The target is a DUF551 domain-containing protein.

Target sequence: MENRWIPVSEKMPEERDSMFAKFKGTSKWKEAMFEKISKDVLVTILFKQSLFVQSAHTVDGKWKNDLLKLGGKVVAWMPLPEPYKEK

Starting binder, a nanobody numbered sequentially along its chain: QVQLVESGGGLVQPGRSLRLSCAASGYISSSSTLAWYRQAPGKQRELVASIFDNGFKFYADSVKGRFTISRDNGKNTVYLQMNSLKPEDTAVYYCNVVSMDYWGQGTQVTVSS

Every structure and outcome here is a computed prediction, with no experimental confirmation.

## Design 1: S29V

Would S29V, in CDR1, be expected to hurt the binder's grip on the target?

Prediction: Yes, it would weaken binding, so the starting design remains the incumbent, the best so far. Binder S29 hydrogen-bonds to D66 on a target helix. Valine cannot make that bond, and its branched side chain may sit awkwardly in the loop. The variant has no reliable pose, so the cause stays open.

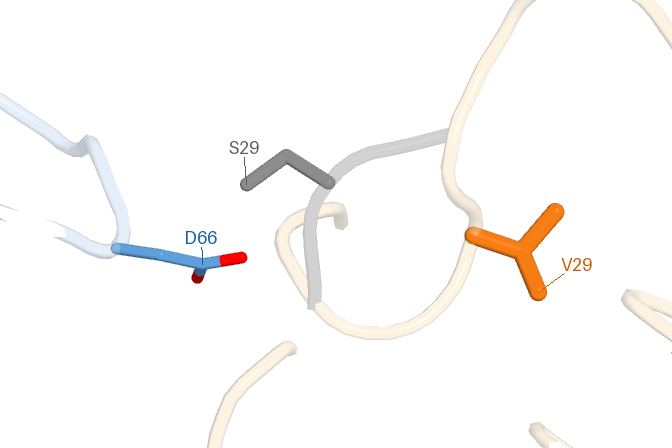
S29V laid onto the earlier design's pose near target D66, with the old side chain gray, the new one orange and the target blue. Here and below, any dashes link polar atoms that lie close in one sampled model; the description keeps to bonds found in a majority of the models.

## Design 2: S30G and S50W

Do S30G in CDR1 and S50W in CDR2 tighten or loosen the modelled complex?

Prediction: They loosen it, and the incumbent stays. Binder S30 hydrogen-bonds to target D66, while binder S50 rests against target F20. Glycine removes a hydroxyl and tryptophan may crowd the interface, but the variant cannot be placed with confidence and neither edit can be singled out.

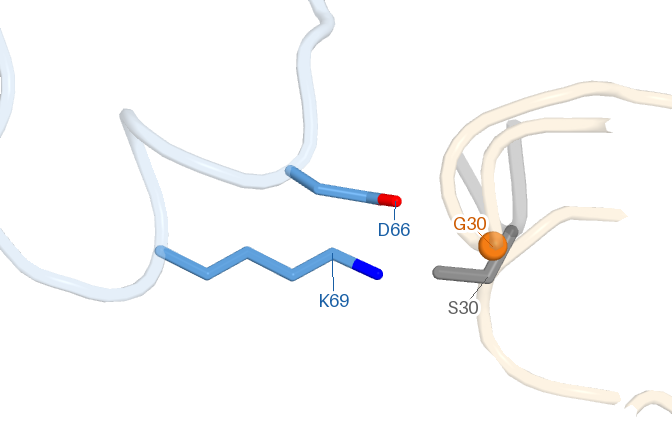
S30G beside target D66 and K69.

## Design 3: V98A

Is V98A, in CDR3, likely to strengthen predicted binding?

Prediction: Yes, likely, and this design becomes the incumbent. Alanine keeps valine's backbone hydrogen bond to target R16 and its contact with target M19, but gives up target F34. Binder L47 now meets target M19, and binder D101 settles against target K39. The smaller side chain may let the surrounding surfaces fit more closely.

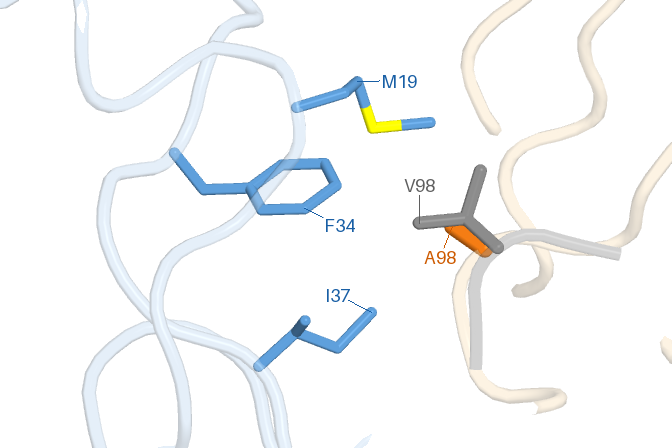
V98A among target M19, F34 and I37.

## Design 4: S30F and S31R

With S30F and S31R in CDR1, is the binder predicted to bind more tightly than the incumbent?

Prediction: No; binding is far weaker, and both edits are dropped. Each serine hydrogen-bonds to target D66. The new R31 forms a salt bridge with it, but F30 finds no lasting partner, and binder Y27 and S29 lose their bonds to D66 too. One charge pair apparently cannot replace a cluster of hydrogen bonds around this carboxylate.

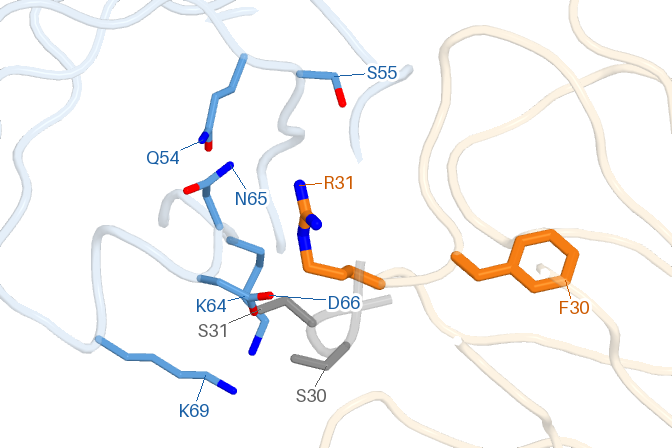
S30F and S31R with target Q54, S55, K64, N65, D66 and K69.

## Design 5: F52R

With F52R in CDR2, does the modelled binder still hold onto the target as well as before?

Prediction: Yes, and even better, so F52R joins V98A in the incumbent. Phenylalanine lies against target F20, A32, M33 and F34. Arginine keeps the F34 contact and hydrogen-bonds to the backbone of target A32, while binder F56 gains target M33. A long nonpolar stem with a hydrogen-bonding tip seems to suit this site, despite the like charge of target K64 nearby.

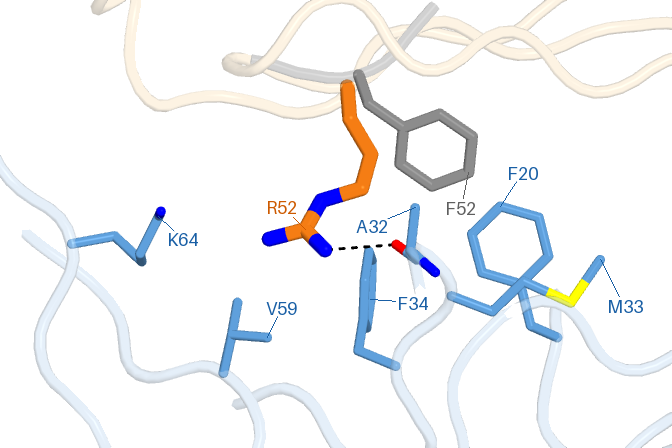
F52R among target F20, A32, M33, F34, V59 and K64.

## Design 6: S29F

Would S29F, in CDR1, hurt the binder's predicted grip?

Prediction: No, binding should hold steady, and the incumbent stays. The serine's hydrogen bond to target D66 disappears, and phenylalanine makes no stable contact. Binder Y27 meanwhile switches from target D66 to target D40, which may offset the loss.

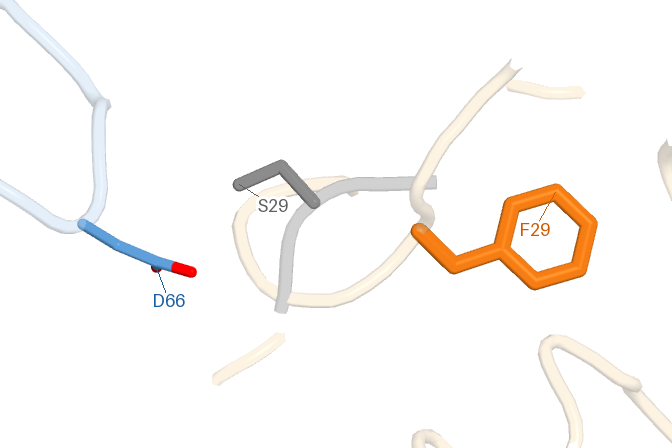
S29F near target D66.

## Design 7: L34M and S99T

Do L34M in CDR1 and S99T in CDR3 tighten or loosen the computed complex?

Prediction: They loosen it, and neither is kept. Binder position 34 makes no consistent target contact before or after. Threonine at 99 touches more of the target, adding R16, I37 and K39, but lacks serine's backbone-to-backbone hydrogen bond with target D40. Binder Y27 also lets go of target D66. Those losses may matter, though the two edits cannot be separated.

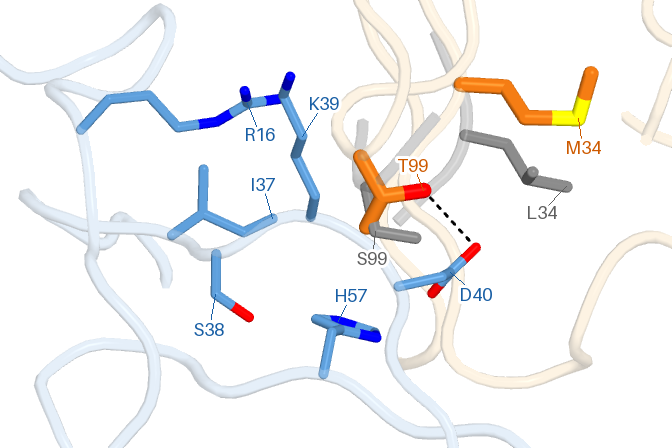
S99T and L34M with target R16, I37, S38, K39, D40 and H57.

## Design 8: S50R

Is S50R, in CDR2, expected to strengthen binding?

Prediction: No, it probably weakens it greatly, and the incumbent stands. The serine only grazes target M19 and F20, and the arginine variant has no dependable pose. A long, charged side chain plausibly fits badly beside these nonpolar residues.

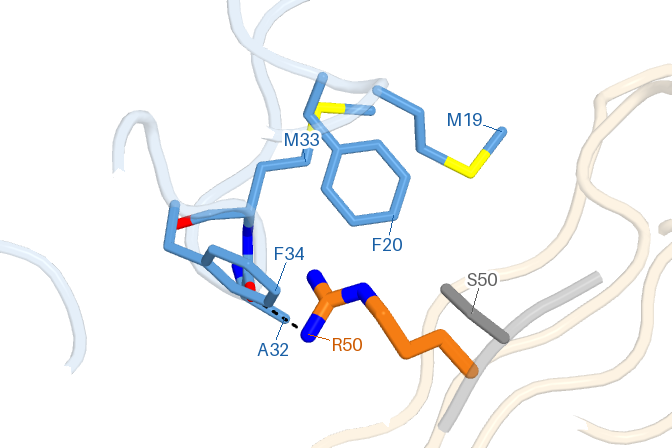
S50R near target M19, F20, A32, M33 and F34.

## Design 9: Y27I

With Y27I in CDR1, does the modelled binder bind more tightly than the incumbent?

Prediction: No, binding is essentially unchanged, so tyrosine stays. Isoleucine gives up the hydrogen bond to target D66 and finds no replacement. That bond appears dispensable in this incumbent.

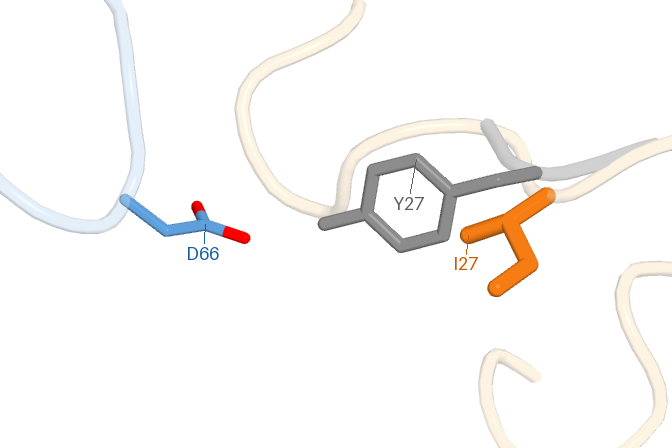
Y27I near target D66.

## Design 10: S29G

With S29G in CDR1, is the binder predicted to hold on as well as before?

Prediction: Yes, just as well, though the edit is not adopted. Glycine only brushes target D66, where serine makes a hydrogen bond. Together with S29F, this suggests the bond contributes little here. The S29V result may instead reflect valine's shape or the earlier background.

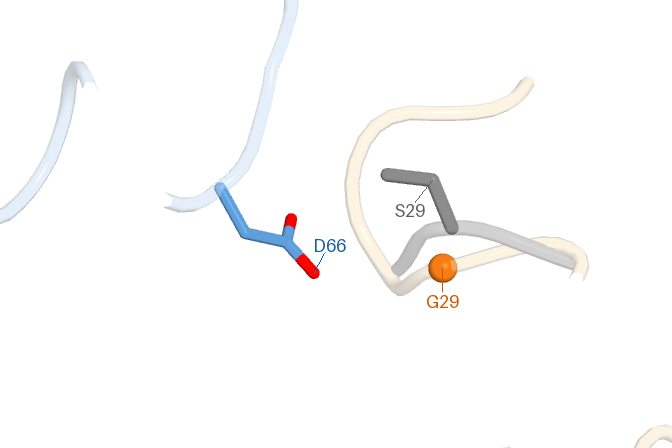
S29G near target D66.

## Design 11: S29F and S32R

Would S29F and S32R, both in CDR1, hurt the binder's modelled grip?

Prediction: No, they would improve it, and both enter the incumbent. Binder S32 scarcely reaches target H57, whereas arginine forms a salt bridge with target D40 and a hydrogen bond to S55 on a target strand. Binder F29 again loses the bond to target D66, and binder Y27 again moves to D40. Since S29F alone is neutral, the gain probably comes from S32R, alone or in concert with it.

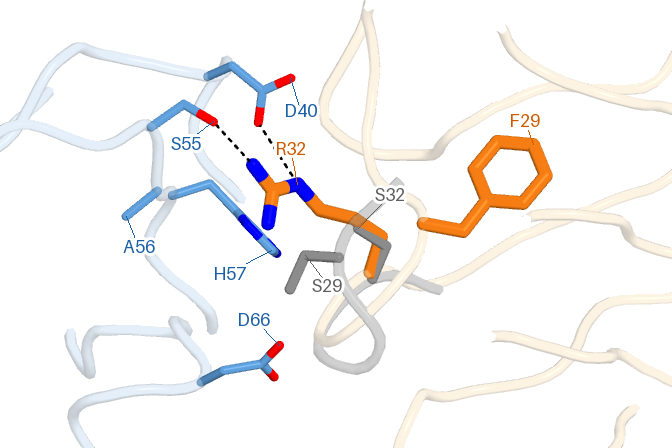
S32R and S29F with target D40, S55, A56, H57 and D66.

## Design 12: R52F

Does R52F, restoring the original CDR2 residue, tighten or loosen the modelled complex?

Prediction: It loosens it greatly, so arginine stays. Phenylalanine recovers its broad contact with target F20, A32, M33 and F34, but the hydrogen bond to the A32 backbone goes, as does binder F56's contact with target M33. This supports the idea that a well-placed polar bond is worth more here than extra nonpolar contact.

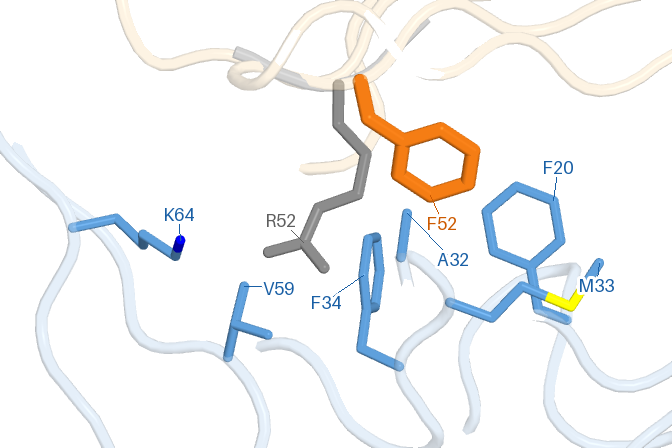
R52F among target F20, A32, M33, F34, V59 and K64.

## Design 13: T33Y and F58I

Are T33Y in CDR1 and F58I in CDR2 likely to strengthen predicted binding?

Prediction: No, they probably weaken it sharply, and both are discarded. Binder Y33 keeps threonine's contact with target F34 and adds target V59 and K64. Binder I58 trades target F23 for A32. Nearby, binder R52 loses target F34, and binder F56 loses target K30 and M33. The pair seems to disturb CDR2's packing, although either edit could be responsible.

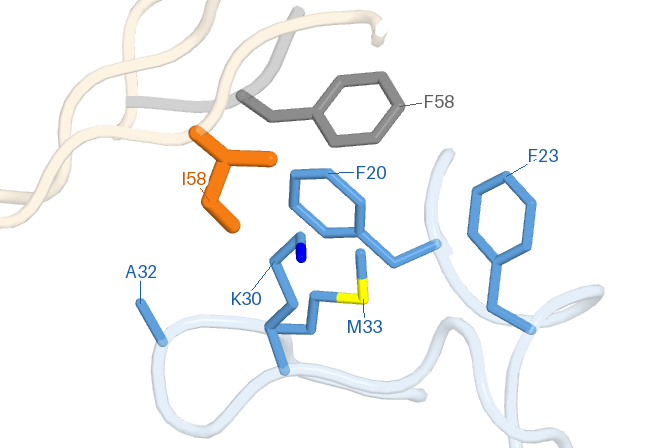
F58I among target F20, F23, K30, A32 and M33.

## Design 14: Y27F

With Y27F in CDR1, is the binder expected to bind more tightly than the incumbent?

Prediction: No; binding is weaker, and tyrosine is retained. Binder Y27 now lies against target D40 and hydrogen-bonds to it, and removing the hydroxyl loses both contacts. Y27I is neutral when the partner is target D66, so the tyrosine's value seems to depend on its surroundings.

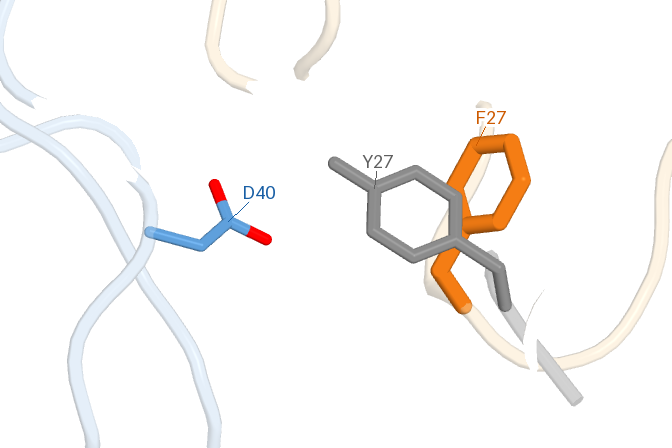
Y27F near target D40.

## Design 15: R52N and S99P

With R52N in CDR2 and S99P in CDR3, does the modelled binder hold on as well as before?

Prediction: No, it holds on far less well, and the incumbent stays. The shorter asparagine hardly reaches target A32 and loses target F34. Proline touches more target residues than serine, but has neither a hydroxyl nor a backbone NH, and the hydrogen bonds to target D40 vanish. Either loss could explain the result.

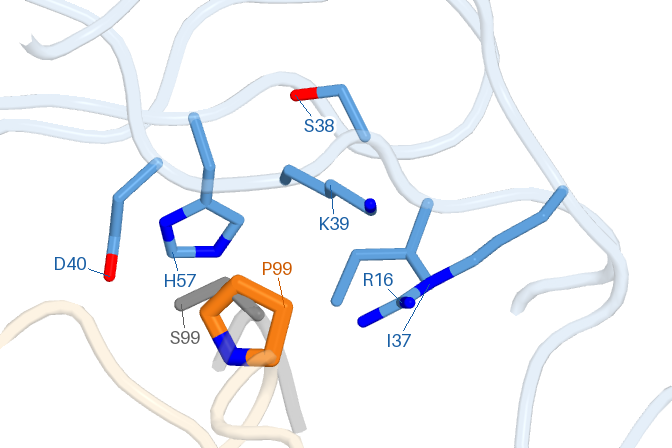
S99P with target R16, I37, S38, K39, D40 and H57.

## Design 16: D53Y

Would D53Y, in CDR2, be expected to hurt the binder's grip?

Prediction: Yes, it would weaken binding greatly, so aspartate stays. Binder D53 forms salt bridges with target K64 and K69. Tyrosine still hydrogen-bonds to K64 and leans on K69, which suggests that these lysines call for a negative charge rather than contact alone.

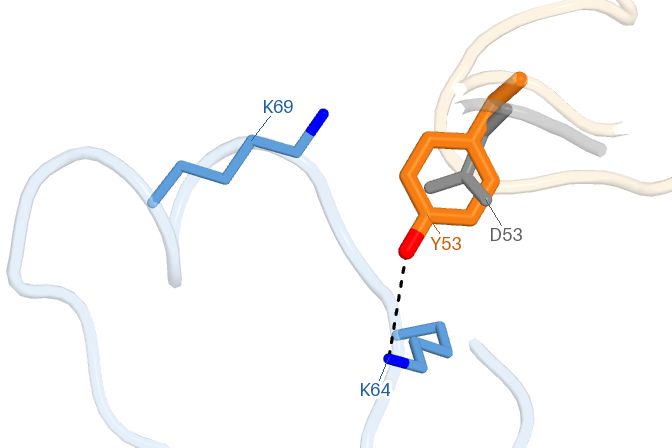
D53Y beside target K64 and K69.

## Design 17: M100I

Does M100I, in CDR3, tighten or loosen the computed complex?

Prediction: Neither; it is about as tight as before, and the incumbent stays. Methionine only skims target R16 and D40. Isoleucine sits more firmly against D40, but binder D101 loses its salt bridges with target R16 and K39. The changes may cancel.

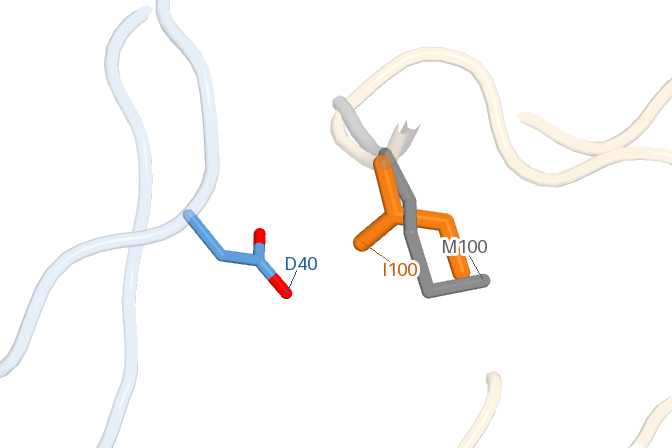
M100I near target D40.

## Design 18: R32Y and R52F

Are R32Y in CDR1 and R52F in CDR2 likely to strengthen predicted binding?

Prediction: No, they probably weaken it greatly, and neither is kept. Binder Y32 hydrogen-bonds to target D40 but cannot form arginine's salt bridge, and binder Y27 loses D40. Binder F52 again lacks the bond to target A32. R52F alone causes a large drop, so the cost of R32Y is unknown.

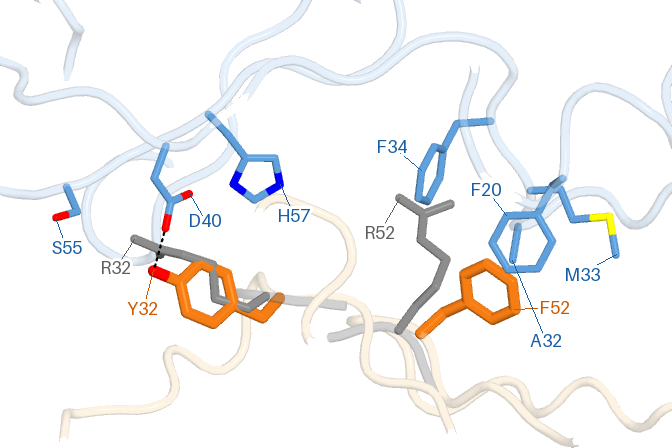
R52F and R32Y with target F20, A32, M33, F34, D40, S55 and H57.

## What this target wants

The best design overall is design 11, which carries S29F, S32R, F52R and V98A. It has a confidently modelled interface and is predicted to bind far better than the start.

Final sequence: QVQLVESGGGLVQPGRSLRLSCAASGYIFSSRTLAWYRQAPGKQRELVASIRDNGFKFYADSVKGRFTISRDNGKNTVYLQMNSLKPEDTAVYYCNVASMDYWGQGTQVTVSS

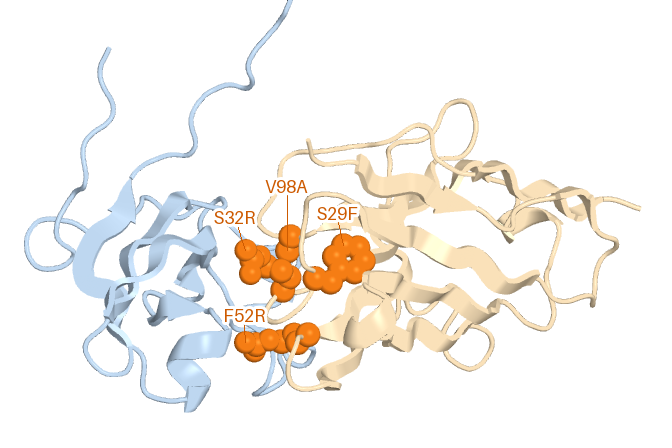
The final complex, with the target pale blue, the binder pale orange and the side chains that differ from the start as orange spheres.

The predictions favor polar side chains matched to particular partners. In the binder, these are arginine at 52 for the backbone of target A32, aspartate at 53 for target K64 and K69, and arginine at 32 with tyrosine at 27 for target D40. Alanine is favored over valine at binder position 98.

With less certainty, because the edits come in pairs, they favor keeping binder S30 and S31 at target D66, binder S99 at target D40, and binder T33 at target F34. The same holds for aromatic F58, which with binder F56 covers the nonpolar patch around target F20 and M33. Binder position 29 tolerates serine, glycine or phenylalanine, and position 100 tolerates isoleucine.

The predictions disfavor valine at binder position 29, arginine and possibly other bulky residues at 50, phenylalanine at 52, and tyrosine in place of the charge at 53. At this interface, extra contact is seldom predicted to repay the loss of a well-placed hydrogen bond or salt bridge.